What chemical problem does this site pose? The target, a carbon-phosphorus lyase complex subunit (perhaps only one domain of it), offers a greasy patch of phenylalanine and leucine side chains ringed by charged groups of both signs. A binder has to bury oily surface in the middle and place the right charge at each point on the rim. The binder here is a 63-residue minibinder that meets the site mainly through its second, third and fourth helices.

How are the effects known? They are computed, not measured: a structure prediction model supplies every pose, and each outcome comes from comparing how it scores the interfaces.

Which target is it? Its sequence is: MALQAGFDQPIEQSQQAFRLILKALSEPGQTVTLPGGPAWGALNAASTAVLLTLADRETPLQLAAALKSEQVLTNIRFHTGAPLATHHAEIVLALFDAQLQAADLQALPHGSEISPELSASVVVQITALEGGPKRRLSGPGLEKPREISPQLPIALWDYLLERPQRFPLGLDIMLTCGERLLAIPRTTRVEEC

Where does the binder begin? The starting design is: MKELIEFLKDYNEKNPSKKVEVIIEVLEEILGDEEKEYILEDAAIKFLSDKGLSPEVRSIYNK

Modelled complex:
Amino acid sequence: MALQAGFDQPIEQSQQAFRLILKALSEPGQTVTLPGGPAWGALNAASTAVLLTLADRETPLQLAAALKSEQVLTNIRFHTGAPLATHHAEIVLALFDAQLQAADLQALPHGSEISPELSASVVVQITALEGGPKRRLSGPGLEKPREISPQLPIALWDYLLERPQRFPLGLDIMLTCGERLLAIPRTTRVEEC
Amino acid sequence: MKELIEFLKDYNEKNPSKKVEVIIEVLEEILGDEEKEYILEDAAIKFLSDKGLSPEVRSIYNK
Repeated sequence: MALQAGFDQPIEQSQQAFRLILKALSEPGQTVTLPGGPAWGALNAASTAVLLTLADRETPLQLAAALKSEQVLTNIRFHTGAPLATHHAEIVLALFDAQLQAADLQALPHGSEISPELSASVVVQITALEGGPKRRLSGPGLEKPREISPQLPIALWDYLLERPQRFPLGLDIMLTCGERLLAIPRTTRVEEC
Repeated sequence: MKELIEFLKDYNEKNPSKKVEVIIEVLEEILGDEEKEYILEDAAIKFLSDKGLSPEVRSIYNK
């Protein structure tokens, strides 16, 4: 059983991380750098920081198979207390990597008209925030369209370009790479350039 | 937005929470920016669900 560290200053660093996550959501496509901290197992530092900041015993999780090692699960349990979801409908926070498939997204809760906030927040850890195809973001929080070019799995680009549910339903996406995070909430329109 | 901020301040006085405090601070910083208010109200509702406050907050804003 290999316990790893959490934040060196848990209260201060989780508050800083939360402020930065909220900033990223309010300014879609804007990259933020989360406070330096551990990278548990196959999780990058930003994904680990999201867990340390957002997850607790009331946050049922889903993890992609490649991230779901004993080391990662032990540290999640110890530092956050967050359980693994037993039903797809209860998933609050889901974590995937570059092997994400369309079925993974389809299975998540996308919210309802009455309770759109019950949709999952989805962390997708990727290899690069640049170097992929250029896409244009527009919608709330963007006075002018913003271009991004992360290297995403094809299934995620397909989802973002052709969202199956109309707003206010849908998933809120956070992309992580190293210590950096970029958000594409369900309010954000994604178009081919 | 102002109703959400006042609700959260009242909650935080009675049930101190650093997470709620950060939400209040960010909402106050962007007060008056309609597009950011919309996104951040939605995010606040979503992140407050793990405090059991989502039904109460939603009743303030009708969905």

Is the predicted binding of the binder to the target lower or higher after alanine in place of Lys63, in the loop at the binder's C-terminal end?

Prediction: Neither; essentially the same. Lys63 has no steady contact with the target, and neither does Ala63. A residue this far from the interface probably has little to lose. The starting design remains the best design so far.

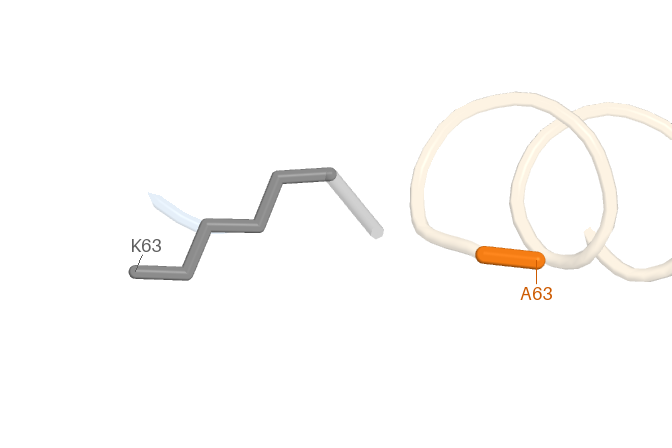
Alanine in place of Lys63, with the old side chain gray and the new one orange; no target residue (blue elsewhere) is close enough to be drawn. Only one of the repeated predictions is pictured each time, with dashes for its possible hydrogen bonds; the description keeps to bonds found in a majority of the models.

I'm sorry to bother you, but could you say whether a triple mutant of binder helix 2, with glutamine in place of Lys19, serine in place of Val22 and aspartate in place of Glu29, is a favourable change for binding the target?

Prediction: No, unfavourable. In the best design so far, Lys19 lies against target Phe18, Val22 covers target Gln15, Phe18 and Arg19, and Glu29 pairs with target Arg19. The model cannot settle on a pose for the mutant, so its new contacts are unknown. Polar serine is probably a poor match for the greasy surface under Val22, but the three substitutions are not separated. The mutant is dropped.

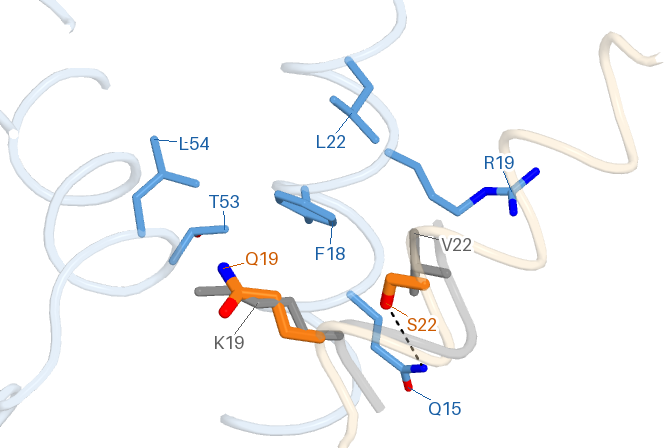
Serine in place of Val22 and glutamine in place of Lys19, near target Gln15, Phe18, Arg19, Leu22, Thr53 and Leu54.

Would you expect lysine in place of Ile39, on binder helix 3, to loosen this binder's predicted hold on the target?

Prediction: Yes, it loosens, and by a large margin. Ile39 rests on target Ser26 and Pro140. With Lys39 the model finds no pose it trusts. A long, charged side chain is probably hard to accommodate where a compact, oily one sat. Ile39 stays.

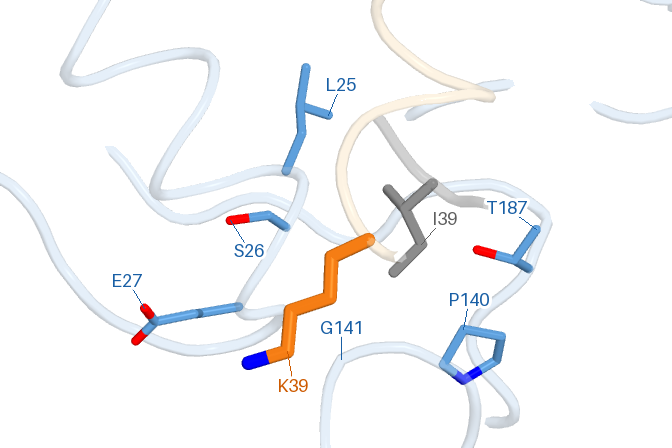
Lysine in place of Ile39, near target Leu25, Ser26, Glu27, Pro140, Gly141 and Thr187.

Would you please tell me where the mutant with alanine in place of Ile39 stands relative to the best design so far in terms of predicted binding?

Prediction: Ahead of the reference. Ala39 still touches target Ser26 and Pro140, while the binder's nearby Glu35 now pairs backbone to backbone with target Gly141 and lies against target Glu143. The smaller side chain may let the two surfaces sit together more easily. Ala39 is carried forward.

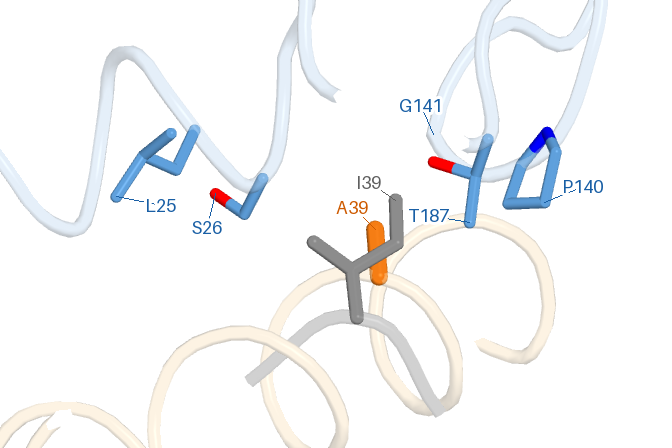
Alanine in place of Ile39, near target Leu25, Ser26, Pro140, Gly141 and Thr187.

Which direction does the predicted affinity for the target move with three substitutions together: aspartate in place of Glu25 and lysine in place of Val26, both on helix 2, and arginine in place of Glu35 on helix 3?

Prediction: Downward. Asp25 keeps the salt bridge to target Arg19, and Arg35 still hydrogen-bonds around target Gly141. Val26, however, covers target Arg19 and Leu22, and Lys26 keeps only the arginine. Setting a positive charge beside Arg19 is a likely cost, though the mutant doesn't isolate it. The best design so far is unchanged.

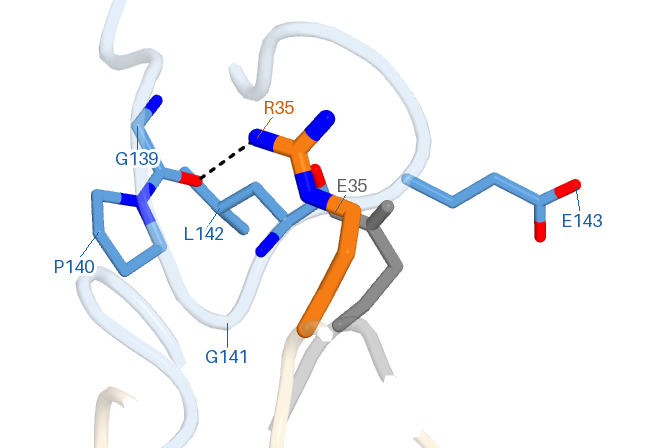
Arginine in place of Glu35, near target Gly139, Pro140, Gly141, Leu142 and Glu143.

Is the predicted binding lower or higher after glutamate in place of Tyr38, glutamate in place of Asp42 and histidine in place of Ser49, all on binder helix 3?

Prediction: Higher. Tyr38 touches target Pro140 and Phe167; Glu38 keeps only the proline. Asp42 pairs with target Arg186 but sits near the like-charged target Asp172; Glu42 lies against Arg186. Ser49 hardly reaches the target, whereas His49 covers target Glu117 and Leu118. That extra surface may help, but credit can't be divided among the three. All are carried forward.

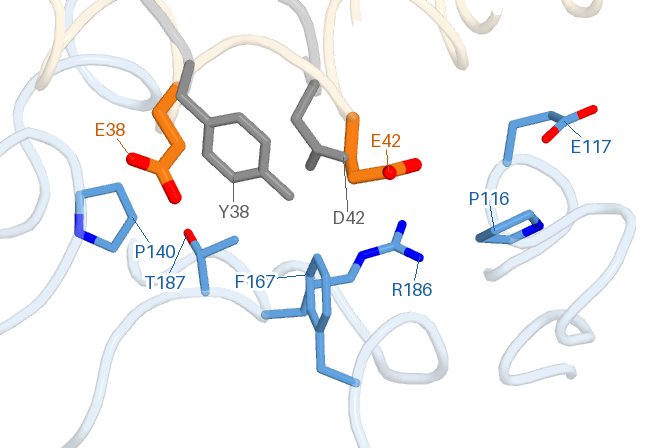
Glutamate in place of Asp42 and of Tyr38, near target Pro116, Glu117, Pro140, Phe167, Arg186 and Thr187.

I'm sorry to bother you again, but is valine in place of Arg58, on binder helix 4, a favourable change for binding the target?

Prediction: No, strongly unfavourable. Arg58 rests on target Pro116 and forms a salt bridge with target Glu117. Val58 only grazes Glu117. Valine carries no charge to answer the glutamate, which probably accounts for much of the loss. Arg58 stays.

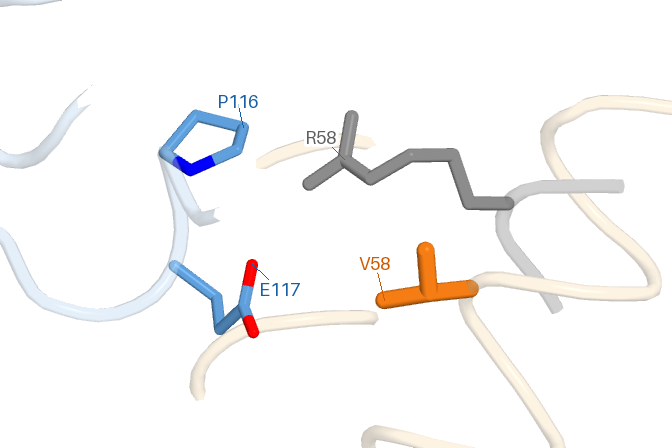
Valine in place of Arg58, near target Pro116 and Glu117.

Would you expect tryptophan in place of Leu40, on binder helix 3, to loosen the predicted hold on the target?

Prediction: Yes, it loosens. Trp40 keeps Leu40's contacts with target Leu22 and Ser26, and adds target Lys23 and a hydrogen bond to target Glu27. Elsewhere, though, the binder's Val26 loses target Arg19 and Leu22, and Glu35 loses its backbone pairing with target Gly141. The bulk of tryptophan probably disturbs its neighbours more than its new contacts repay. Leu40 stays.

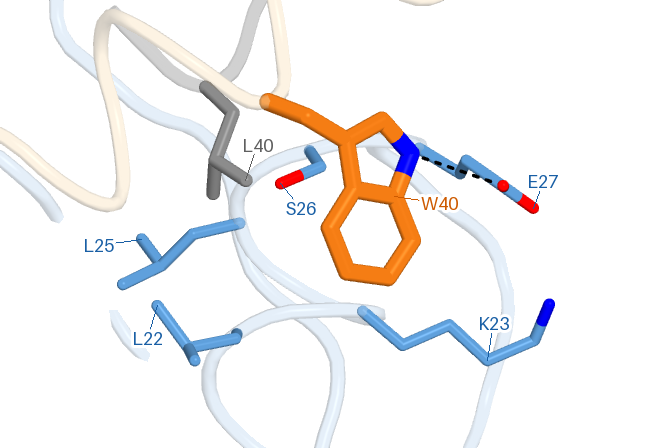
Tryptophan in place of Leu40, near target Leu22, Lys23, Leu25, Ser26 and Glu27.

Where does the mutant with arginine in place of Glu29 on helix 2, and isoleucine in place of Leu40 and arginine in place of His49 on helix 3, stand relative to the best design so far?

Prediction: Behind the reference. Neither Glu29 nor Arg29 holds a steady contact here, and Ile40 keeps Leu40's contacts with target Leu22 and Ser26. Arg49 keeps target Leu118 but loses the packing on target Glu117. That smaller contact may matter, though the substitutions are not tested apart. None is kept.

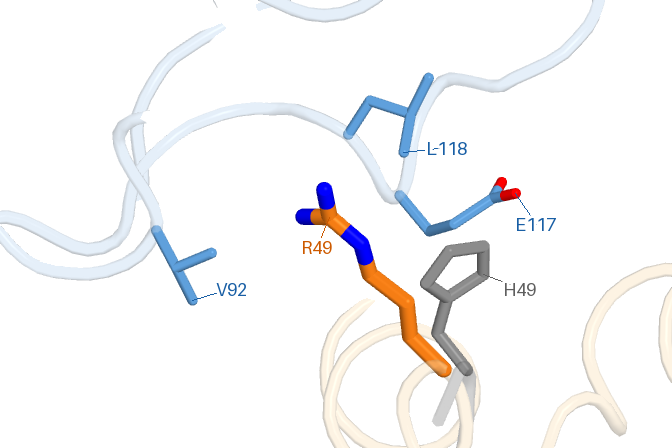
Arginine in place of His49, near target Val92, Glu117 and Leu118.

Which direction does the predicted affinity move with serine in place of Glu35, valine in place of Ala39 and proline in place of Lys46, all on binder helix 3?

Prediction: Downward, and far. Ser35 keeps its hydrogen bonds to target Gly141, and Val39 still touches target Ser26 and Pro140. Lys46 hydrogen-bonds to target Ser119 and Ser121 and pairs with target Asp172; Pro46 only rests on target Glu117. Proline has no charge or polar group in its side chain to replace those bonds, a likely cause, though not an isolated one. The best design so far stands.

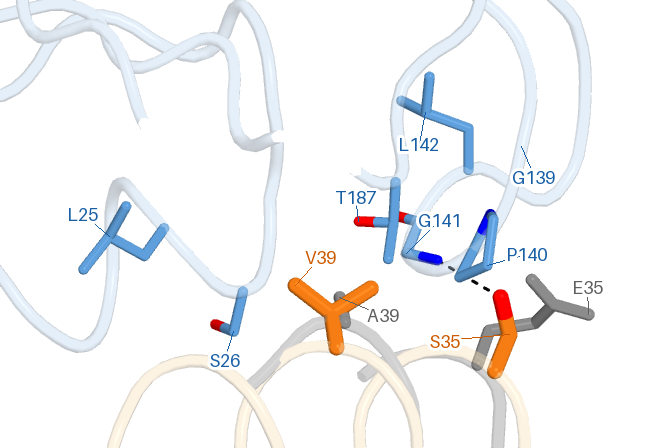
Valine in place of Ala39 and serine in place of Glu35, near target Leu25, Ser26, Gly139, Pro140, Gly141, Leu142 and Thr187.

Is the predicted binding lower or higher after glycine in place of Val22 and leucine in place of Ile23 on helix 2, with glutamine in place of Lys46 on helix 3?

Prediction: Much lower. Gly22 makes only glancing contact where Val22 covers target Gln15, Phe18 and Arg19. Leu23 shifts from target Phe18 to Leu22. Gln46 keeps hydrogen bonds to target Ser119 and Ser121 but loses the salt bridge to target Asp172. Glycine's missing side chain and glutamine's missing charge may both contribute. The mutant is set aside.

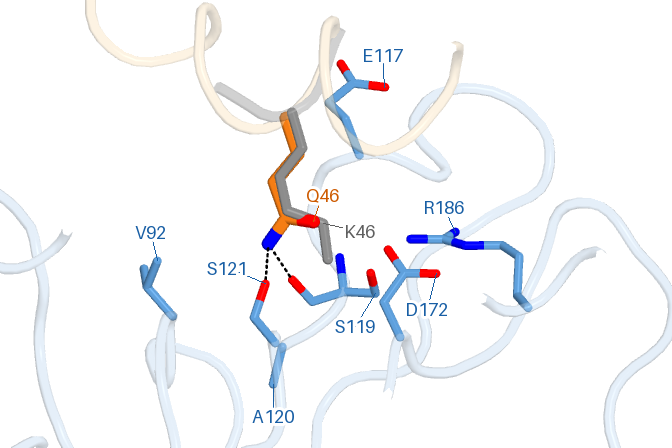
Glutamine in place of Lys46, near target Val92, Glu117, Ser119, Ala120, Ser121, Asp172 and Arg186.

Could you say whether threonine in place of Val22 and aspartate in place of Glu25 on helix 2, with valine in place of His49 on helix 3, make a favourable change?

Prediction: No, unfavourable. Thr22 keeps Val22's contacts and adds a hydrogen bond to target Gln15, Asp25 keeps the salt bridge to target Arg19, and Val49 still covers target Glu117 and Leu118. Glu42 does lose its packing on target Arg186, but the contacts don't clearly explain the drop. The best design so far is unchanged.

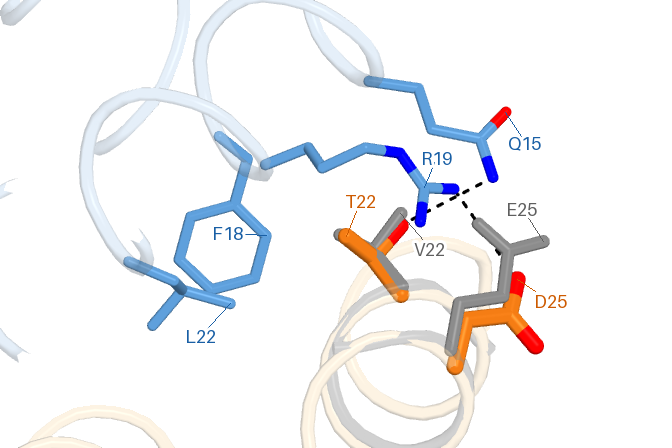
Threonine in place of Val22 and aspartate in place of Glu25, near target Gln15, Phe18, Arg19 and Leu22.

Would you expect methionine in place of Val26 on helix 2, with valine in place of Leu40 and glutamate in place of Phe47 on helix 3, to loosen the predicted hold?

Prediction: Yes, it loosens greatly. Phe47 fills the greasy heart of the site, against target Phe18, Leu22, Leu25 and Leu54. The mutant gives no trustworthy pose. A negative charge among those oily side chains is the likeliest fault, though the other two substitutions could add to it. Phe47 stays.

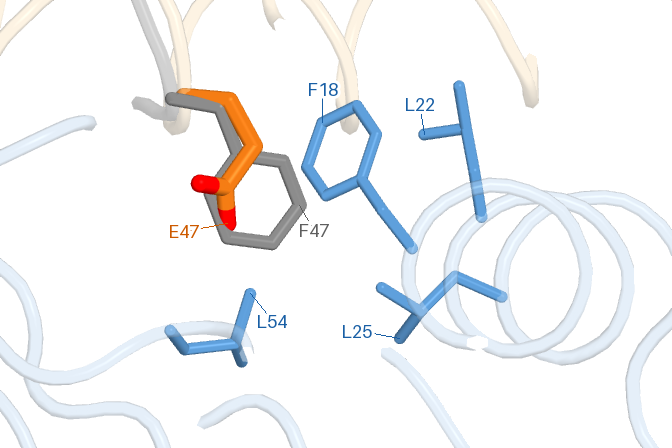
Glutamate in place of Phe47, near target Phe18, Leu22, Leu25 and Leu54.

Where does the mutant with asparagine in place of Asp33 in a loop, serine in place of Glu35 on helix 3 and lysine in place of Pro55 on helix 4 stand relative to the best design so far?

Prediction: Ahead of the reference. Ser35 keeps both hydrogen bonds to target Gly141 with a smaller side chain, Asn33 just brushes target Glu143, and Lys55 touches nothing steadily. Glu42 now forms a salt bridge with target Arg186. Removing two negative charges near Glu143 may ease repulsion, but the shares are unknown. All three substitutions are carried forward.

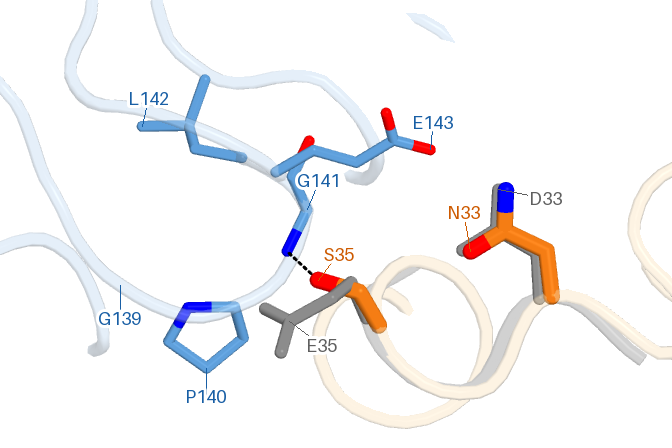
Serine in place of Glu35 and asparagine in place of Asp33, near target Gly139, Pro140, Gly141, Leu142 and Glu143.

Which direction does the predicted affinity move with tyrosine in place of Lys18, isoleucine in place of Val22 and aspartate in place of Glu25, all on binder helix 2?

Prediction: Downward. Tyr18 keeps target Gln15 and adds Ile11, Ile22 matches Val22's contacts, and Asp25 still pairs with target Arg19. Val26 loses its packing on Arg19, and Glu42 its salt bridge with target Arg186. These contacts don't single out a cause. The best design so far stays as it is.

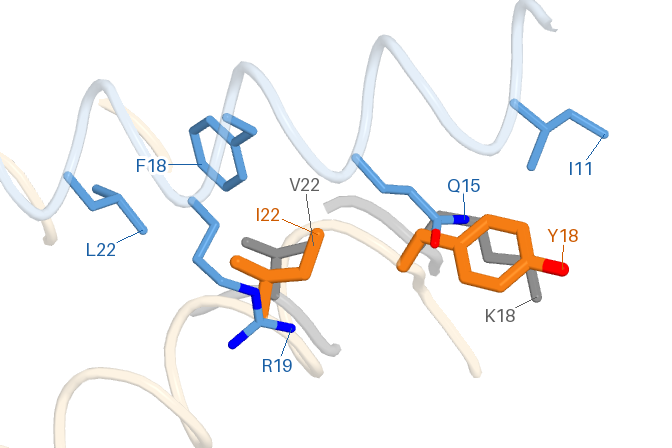
Isoleucine in place of Val22 and tyrosine in place of Lys18, near target Ile11, Gln15, Phe18, Arg19 and Leu22.

Is the predicted binding lower or higher after aspartate in place of Ser17 in a loop, aspartate in place of Glu25 on helix 2 and glutamate in place of His49 on helix 3?

Prediction: Neither; essentially the same. Residue 17 has no steady contact either way, Asp25 keeps its salt bridge with target Arg19, and Glu49 still covers target Glu117 and Leu118. Glu42 again loses its salt bridge with target Arg186, so that loss alone need not be costly. Nothing is carried forward.

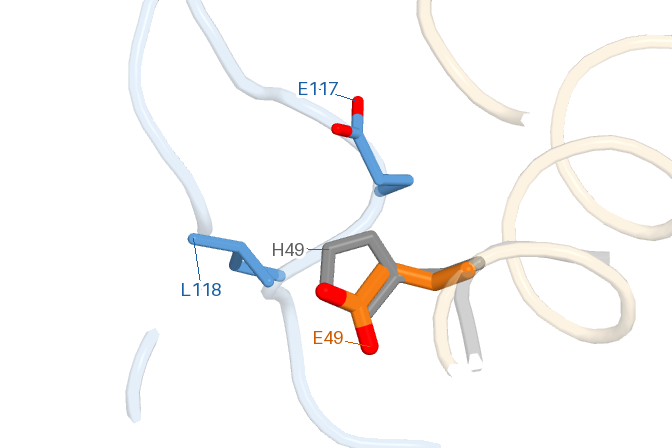
Glutamate in place of His49, near target Glu117 and Leu118.

Is isoleucine in place of Ala39, on binder helix 3, a favourable change for binding the target?

Prediction: No, strongly unfavourable. Ile39 touches target Ser26 and Pro140 as Ala39 does, and adds Pro28. Yet Ser35 loses its backbone pairing with target Gly141, and Glu42 its packing on target Phe167. The larger side chain probably crowds this close contact. Ala39 stays.

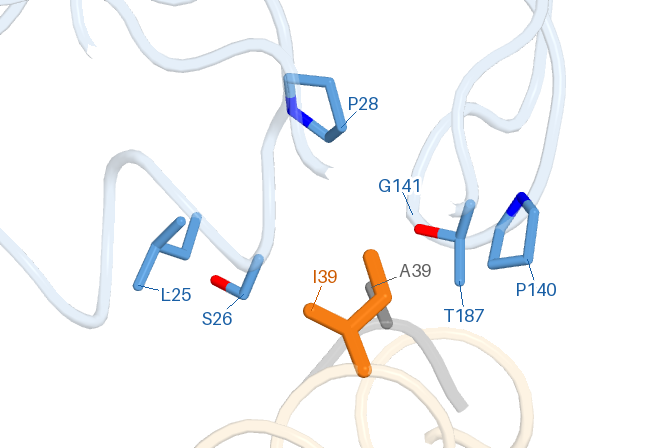
Isoleucine in place of Ala39, near target Leu25, Ser26, Pro28, Pro140, Gly141 and Thr187.

Which design finishes best? It is the one carrying Asn33, Ser35, Glu38, Ala39, Glu42, His49 and Lys55, predicted to be far better than the start: MKELIEFLKDYNEKNPSKKVEVIIEVLEEILGNESKEEALEEAAIKFLHDKGLSKEVRSIYNK

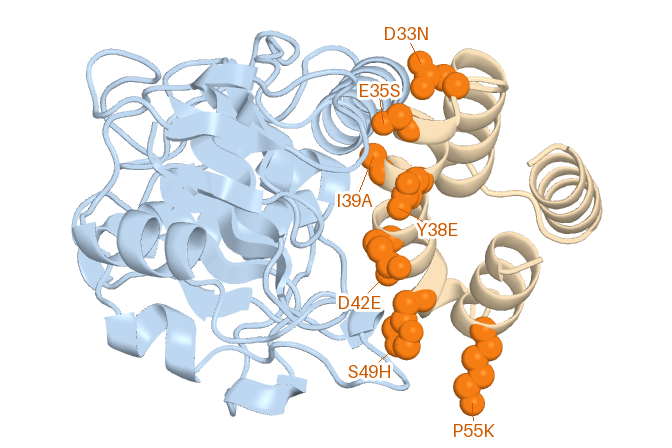
The whole final complex, with the target pale blue, the binder pale orange and the side chains that differ from the start shown as orange spheres.

What, then, does this target want from a binder? The predictions favor an oily core: Phe47 against target Phe18, Leu22, Leu25 and Leu54, with Leu40 and Val26 beside it. At 40, tryptophan alone is worse; the other replacements at these three positions fail only in company. Val22 also looks worth keeping, though no mutant tests it alone.

Position 39 wants a small side chain: alanine beats isoleucine in two separate comparisons, and lysine fares very badly. Next to it, serine at 35 can hold target Gly141 without adding charge near target Glu143.

On the rim, the predictions favor arginine at 58 for target Glu117, the clearest single charge lesson. Lysine at 46, facing target Asp172 and the serines, is probably as important, and an acid at 25 suits target Arg19, with aspartate sometimes tolerated. Glutamate at 42 suits target Arg186, and position 49 seems to accept histidine or glutamate. The things to avoid are bulk at 39, charge in the oily core and the loss of a rim charge that has a partner.